Side-chain replacements in a minibinder against a thiol:disulfide interchange protein

An arginine on a loop of the target, a thiol:disulfide interchange protein from Alteromonadaceae, meets three aspartates of a 71-residue minibinder. Two more loop arginines and a helical patch of proline, histidine and serine make up much of the remaining site. All structures and binding effects described here come from computation, not measurement.

Target sequence: MKKLTSLLFALVLFPLAACAEQFKEGTHYTVLAKAATAQPEVKEFFSFYCPHCYSFEPIVAKIKQDLPADASFKKSHVDFMPRNNKPVAQGLGKSLAALELLKAEDAGVAAIFNHLHKDKKRFASMAEVRDVVVNKAGVEPTKYDSAYNSFMAAGRANQMQTEQRSFNIRSVPTFIVNGKYQIELGSVKSEEEYVALVKFLLNKK

Starting binder: MSAFDRMSREDQVRLILSWLREAGLINGVSMDYDLFVDRIKRKLYEEFGVDFTDDELYEFYNDVFYYAKAQ

Co-folded model of the target and the binder:
């Protein structure tokens, strides 16, 4: 009898916590008029030039660490930063695509972000981005060049630009969960709250 | 040489931050970068008659963000 009472209390407690929406549409996220992705997905629209994006990387790391096994985290580079160097703004998306192909994304992303925000250096050209990737992320130069110049990297970079327009991305970072739920970035404050919000949205139908 | 150019870099950054706070643009949310550039370019022209390049405004954008974050 005590075991049944404890089980019933636990069931009542769990449903009440789940039914009391911790996160609310219009406050913590908005719902886009788009079909959900086939698989659970967190997409970050960002720029390497964005200081807020750089400061968010610890939160991104925790989100990636705690992702369900069937979910993915994907970065999508925007083309509006730097504002007056479009070849670099677009080329950084292609660099990201090359790093994805080479399974060197984490090291490459860190190296490029640190160059811009820790070291306070800028890129005049994509040759300088290549130097950072090779020298700071340890990516083999001929492998980087082959991936960067590949049809697959170009296609992925074009997909990033298409996504930017499709989602009407005007500021960064912007997080879209399941292709459908846009996080209201200022609606939560702690890393733990961001992880909880992402998990809530990943499970939302 | 404008009065703005005579300020120290730290004083320039504090002034820009004060304008953004006054406008409600830096209360801990992601800021539209084009909105920052256009707002601050206009304010600098109106207050001091200065016209900075996009590269100079990007450097101010970074300095203001990191200054505000350190507070």
């Amino acid at each position: 009898m005590k075991k049944l009472t404890s089980l019933l209390f636990a069931l009542v407690l769990f449903p009440l916590a789940a039914c009391a929406e911790q996160f609310k549409e219009g406050t913590h996220y908005t719902v886009l008029a788009k079909a959900a992705t086939a698989q659970p997905e967190v997409k970050e629209f960002f720029s390497f030039y964005c200081p807020h994006c750089y400061s968010f990387e610890p939160i991104v790391a925790k989100i990636k660490q705690d992702l369900p096994a069937d979910a993915s985290f994907k970065k999508s580079h925007v083309d509006f930063m730097p504002r007056n160097n479009k070849p670099v703004a677009q080329g950084l998306g292609k660099s990201l695509a090359a790093l994805e192909l080479l399974k060197a994304e984490d090291a490459g992303v860190a190296a490029i972000f640190n160059h811009l925000h820790k070291d306070k250096k800028r890129f005049a050209s994509m040759a300088e981005v290549r130097d950072v990737v090779v020298n700071k992320a340890g990516v083999e130069p001929t492998k980087y060049d082959s991936a960067y110049n590949s049809f697959m990297a170009a296609g992925r970079a074009n997909q990033m630009q298409t996504e930017q327009r499709s989602f009407n991305i005007r500021s960064v970072p912007t997080f879209i969960v399941n292709g459908k739920y846009q996080i209201e970035l200022g609606s939560v404050k702690s890393e733990e709250e961001y992880v909880a919000l992402v998990k809530f949205l990943l499970n939302k139908k | 040489m404008s009065a703005f150019d005579r300020m120290s870099r730290e004083d320039q950054v504090r002034l820009i931050l004060s304008w953004l706070r006054e406008a409600g643009l830096i209360n801990g949310v992601s800021m539209d970068y084009d909105l920052f550039v256009d707002r601050i370019k206009r304010k600098l022209y109106e207050e001091f008659g200065v016209d900075f390049t996009d590269d100079e405004l990007y450097e101010f954008y970074n300095d203001v963000f990191y200054y505000a974050k350190a507070q």

Each mutant is compared with its parent, the best design up to that point, and its replacements are carried forward only where stated.

With Asp38 to Trp, the binder is predicted to bind the target far less tightly. In the parent, Asp38 on helix 2 forms a salt bridge with target Arg83. The mutant cannot be placed reliably on the target, plausibly because a bulky neutral ring cannot stand in for that charge pair.

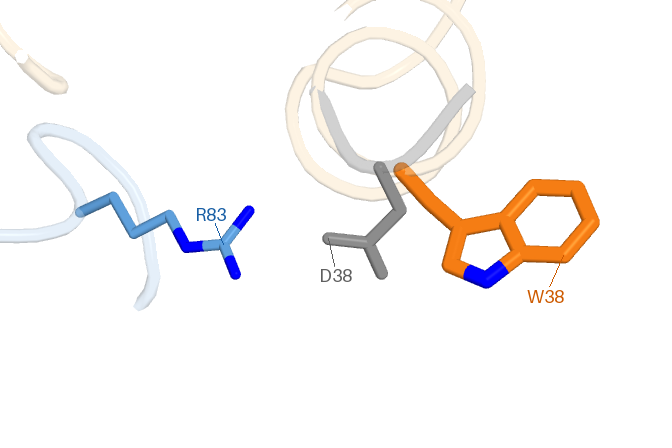
Asp38 to Trp near target Arg83, overlaid on the parent's pose, with the old side chain gray, the new one orange and target residues blue. These views use one predicted model apiece and draw its polar contacts as dashes; a bond that most other predictions lack is treated as absent in the text.

The predicted consequence of Asp32 to Glu is greatly weakened binding. Asp32, in a binder loop, pairs with target Arg170, whereas the mutant has no dependable binding mode. The charge is unchanged, so the extra methylene may fit poorly in this parent.

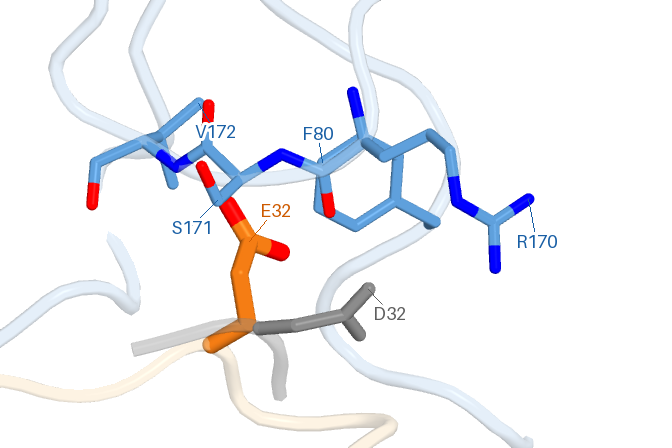
Asp32 to Glu, overlaid on the parent's pose, with target Phe80, Arg170, Ser171 and Val172.

After Asp55 to Tyr, the binder is expected to hold the target far more loosely than the parent does. Asp55 on helix 3 hydrogen-bonds to target Asn84, and with tyrosine the arrangement of the complex becomes uncertain. A small acidic group probably suits this polar spot better than a large ring.

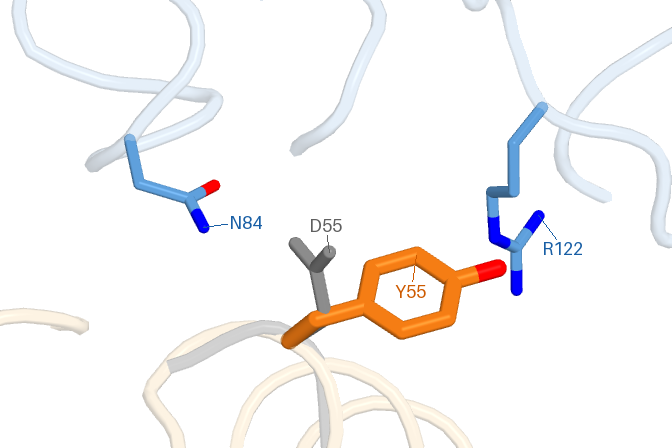
Asp55 to Tyr, overlaid on the parent's pose, with target Asn84 and Arg122.

With Asp34 to Asn, the modelled binder appears to bind much more tightly. This helix 2 residue trades its salt bridge with target Arg83 for hydrogen bonds to the same arginine, one involving backbone, and binder Asp54 gains packing against Arg83. With two other carboxylates nearby, a neutral amide may ease the crowding of negative charge while keeping a polar contact. This mutant becomes the parent.

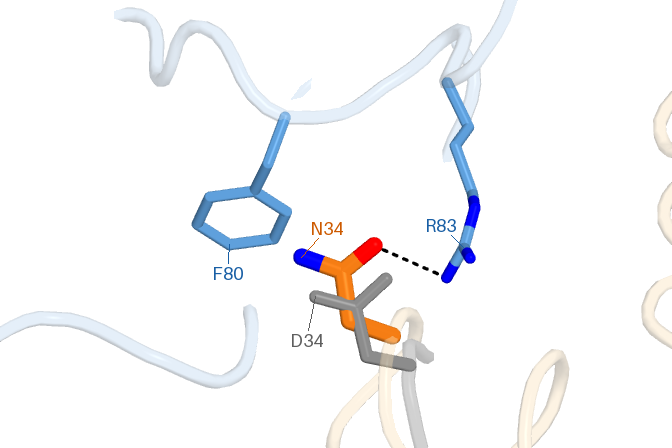
Asp34 to Asn, with target Phe80 and Arg83.

The computed consequence of Asn27 to Leu together with Val29 to Phe is essentially preserved binding. In this binder loop, position 27 makes no lasting target contact in either form. Phe29 rests against target Leu185 as valine did but lacks its backbone hydrogen bond to target His52, and binder Lys69 leaves target Ser55. The added hydrophobic bulk brings no net gain, and the parent stays.

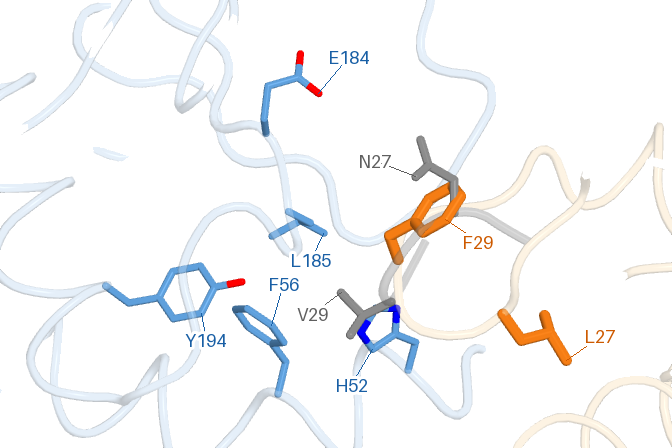
Asn27 to Leu and Val29 to Phe, with target His52, Phe56, Glu184, Leu185 and Tyr194.

After Asp55 to Thr, the binder's predicted hold is far looser than the parent's. Threonine still hydrogen-bonds to target Asn84, so the contacts do not explain the drop. The lost charge may contribute, as may the poor fit of a beta-branched residue in a helix.

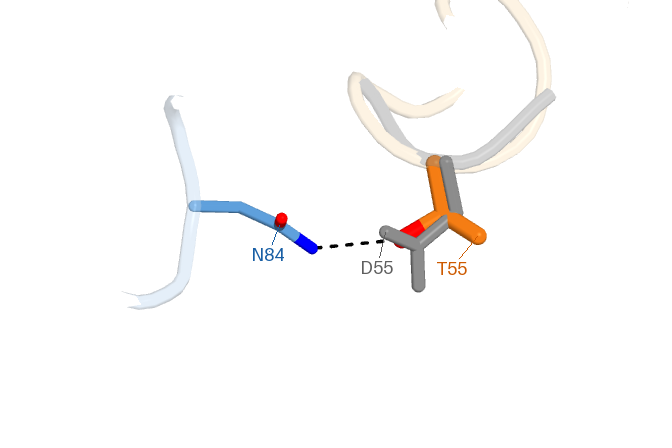
Asp55 to Thr, with target Asn84.

With Arg39 to His, the binder is predicted to bind more tightly. Neither residue at this helix 2 position keeps steady contact with the target. Elsewhere, binder Asp32 regains the salt bridge to target Arg170 seen in the starting design, while binder Tyr66 loses a hydrogen bond to target His117 and binder Lys69 leaves target Ser55. The benefit is presumably indirect, and these mixed changes do not settle its cause. His39 is carried forward.

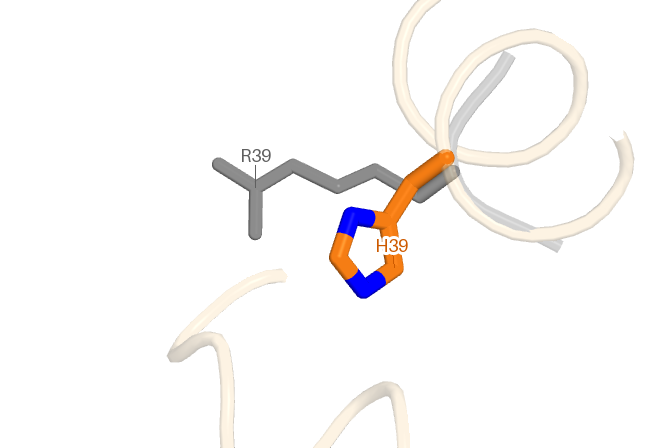
Arg39 to His, with no target residue near enough to draw.

The modelled consequence of Asp55 to Glu with Asn62 to Ser is weakened binding. On helix 3, Glu55 touches target Asn84 without the former hydrogen bond, and the shorter Ser62 only grazes target Pro51, against which asparagine packed. Binder Asp32 also loses target Arg170, although binder Lys69 returns to target Ser55. Either replacement could be responsible.

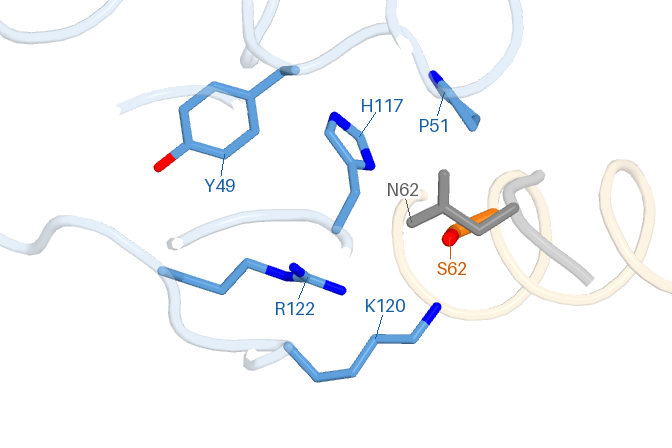
Asn62 to Ser, with target Tyr49, Pro51, His117, Lys120 and Arg122.

After Tyr58 to Asp, the binder is expected to hold on far more loosely than the parent. Tyr58 on helix 3 lies against target Tyr49, Met81 and Arg122 and hydrogen-bonds to the Tyr49 backbone. No reliable complex emerges with aspartate, which is probably too short and polar to fill the ring's place.

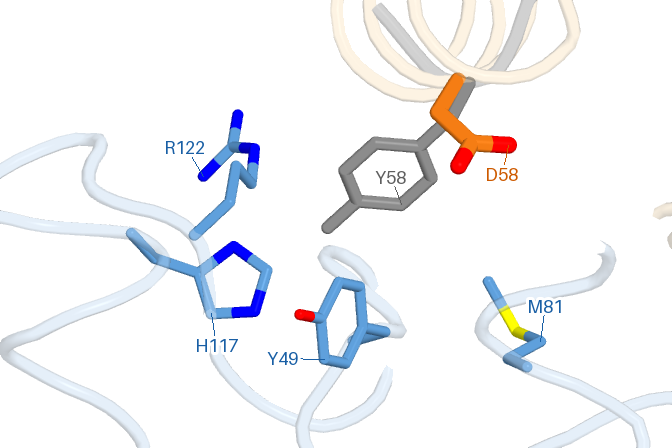
Tyr58 to Asp, overlaid on the parent's pose, with target Tyr49, Met81, His117 and Arg122.

With Glu59 to Asp, the modelled binder appears to bind about as tightly. The shorter acid on helix 3 keeps the salt bridge to target Arg122, suggesting that either length serves. Binder Asp55 gains packing and a salt bridge with that arginine, while binder Tyr33 loses its packing against target Arg83. The parent is retained.

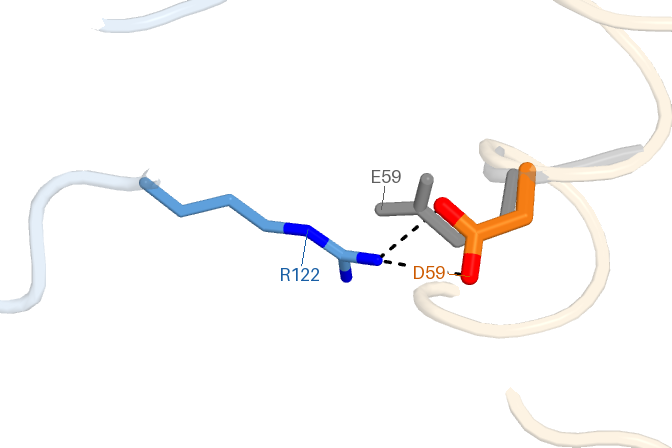
Glu59 to Asp, with target Arg122.

The predicted consequence of Tyr58 to Trp is roughly preserved binding. Tryptophan keeps the hydrogen bond to the target Tyr49 backbone and the packing against Tyr49 and Arg122, exchanging target Met81 for Leu116. Binder Asn34 gains a backbone hydrogen bond to target Arg83 as binder Tyr33 leaves it, and binder Asp55 pairs with target Arg122. Another aromatic hydrogen-bond donor thus seems adequate, but tyrosine stays.

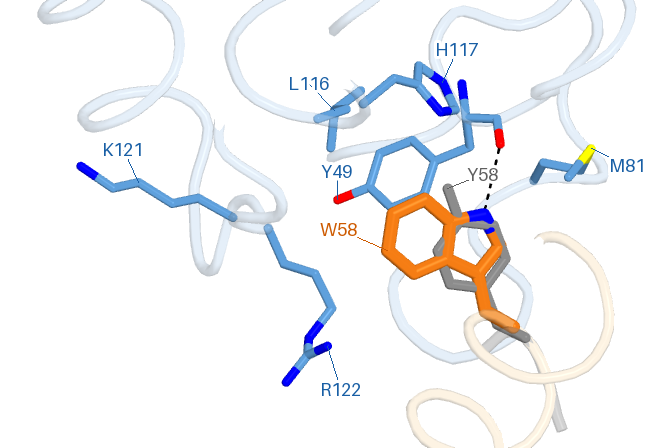
Tyr58 to Trp, with target Tyr49, Met81, Leu116 and Arg122 among the residues drawn.

After Tyr66 to Ser, the computed hold on the target is far looser than the parent's. Tyr66 on helix 3 covers target Pro51, and the mutant's position on the target is uncertain. Aromatic rings pack well against proline, and serine probably offers too little surface.

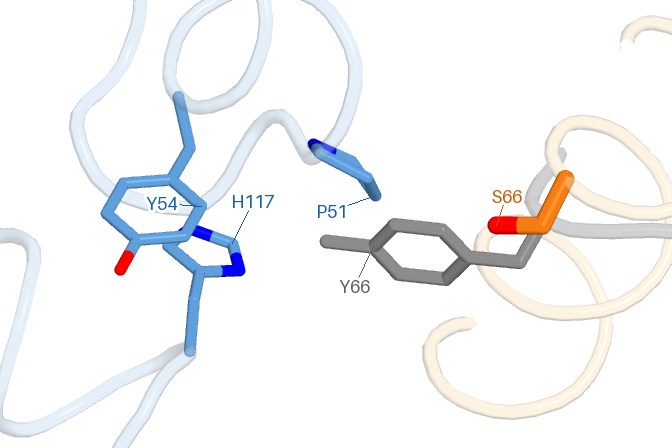
Tyr66 to Ser, with target Pro51, Tyr54 and His117.

With Asp54 to Lys, the binder is predicted to bind far less tightly. Asp54 on helix 3 sits against target Arg83 and Asn84 and forms a salt bridge with the arginine. The mutant finds no convincing placement, consistent with repulsion between lysine and Arg83.

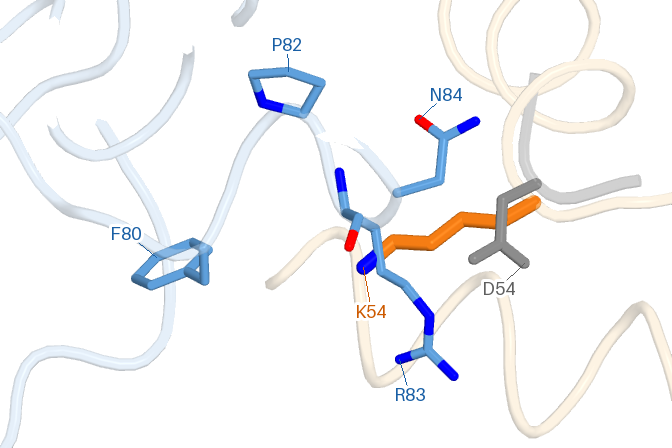
Asp54 to Lys, overlaid on the parent's pose, with target Phe80, Pro82, Arg83 and Asn84.

The computed consequence of Asp32 to Glu with Glu59 to Asp is strengthened binding. Glu32 gives up the salt bridge to target Arg170 but lies along both Arg170 and Ser171. Asp59 keeps its bridge to target Arg122, which binder Asp55 now also touches. Alone, Asp59 is neutral in this parent and Glu32 is strongly unfavorable in the starting design, so the effect of Glu32 seems to depend on the surrounding sequence. Both replacements are carried forward.

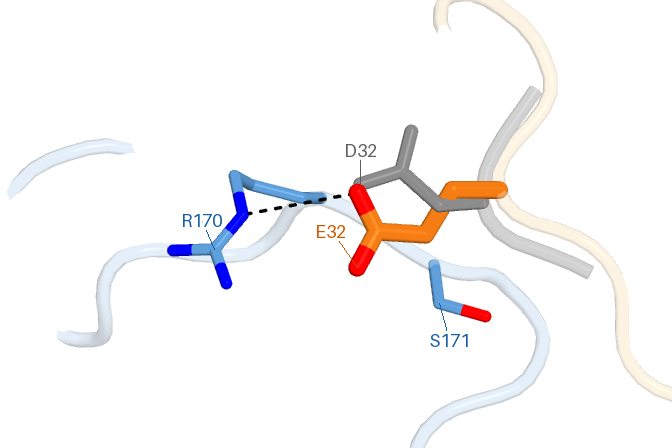
Asp32 to Glu, with target Arg170 and Ser171.

After Tyr58 to Phe, the binder is expected to hold the target more loosely than the parent does. The ring still meets target Tyr49, Met81 and Arg122, but without the hydroxyl the hydrogen bond to the Tyr49 backbone disappears. That bond probably accounts for the difference.

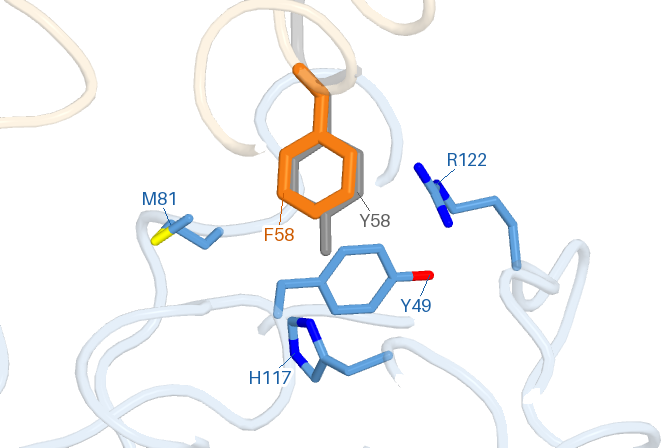
Tyr58 to Phe, with target Tyr49, Met81, His117 and Arg122.

With Tyr58 to Met, the modelled binder appears to bind far less tightly. Methionine reaches the same three target residues without the hydrogen bond, and binder Asp54 and Asp55 lose packing against target Arg83 and Arg122, respectively. The larger penalty than with phenylalanine suggests that a rigid, flat ring matters in itself.

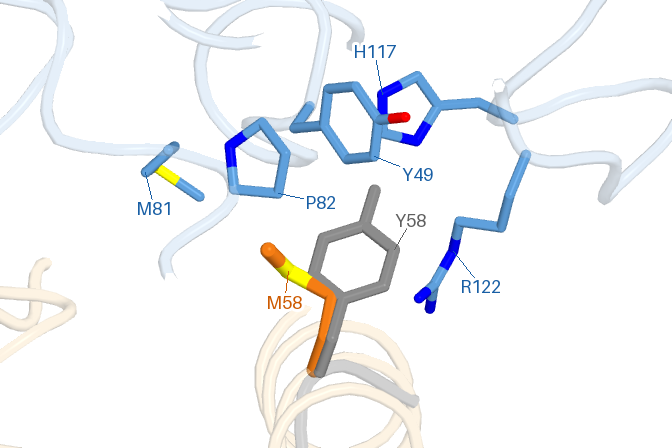
Tyr58 to Met, with target Tyr49, Met81, Pro82, His117 and Arg122.

The predicted consequence of Met31 to Gln is greatly weakened binding. Met31, in a binder loop, only brushes target Ser171, and glutamine makes similarly faint contact with Ser171 and Val172. These contacts leave the loss unexplained, though the nonpolar methionine may help support the loop's shape.

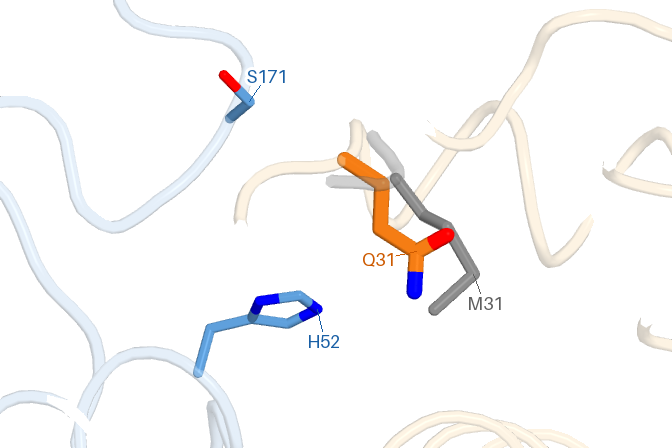
Met31 to Gln, with target His52 and Ser171.

The best design of the series combines Asp32 to Glu, Asp34 to Asn, Arg39 to His and Glu59 to Asp. It is predicted to bind far more tightly than the starting binder, and its interface is modelled with confidence.

Final binder: MSAFDRMSREDQVRLILSWLREAGLINGVSMEYNLFVDHIKRKLYEEFGVDFTDDELYDFYNDVFYYAKAQ

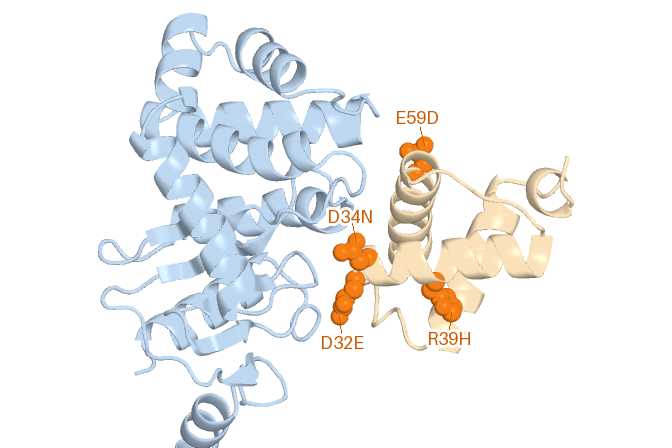
The whole final complex, with the target pale blue, the binder pale orange and the side chains that differ from the start as orange spheres.

The predictions favor a binder that surrounds target Arg83 with aspartates at positions 38 and 54 and a neutral amide at 34. They also favor aspartate at binder position 55, beside target Asn84 and Arg122, while either acid at 59 can pair with Arg122. Binder position 58 does best with an aromatic ring that can hydrogen-bond to the target Tyr49 backbone, and position 66 with tyrosine over target Pro51. Histidine at binder position 39 and methionine at 31 are preferred despite little direct contact, and glutamate at 32 is favored only alongside the other retained replacements.

The predictions argue against a positive charge at binder position 54, bulky aromatics at 38 or 55, threonine at 55, glutamine at 31, and loss of the ring at 58 or 66. They also caution against simply maximizing salt bridges, since target Arg83 is better served by an amide than by a third acid.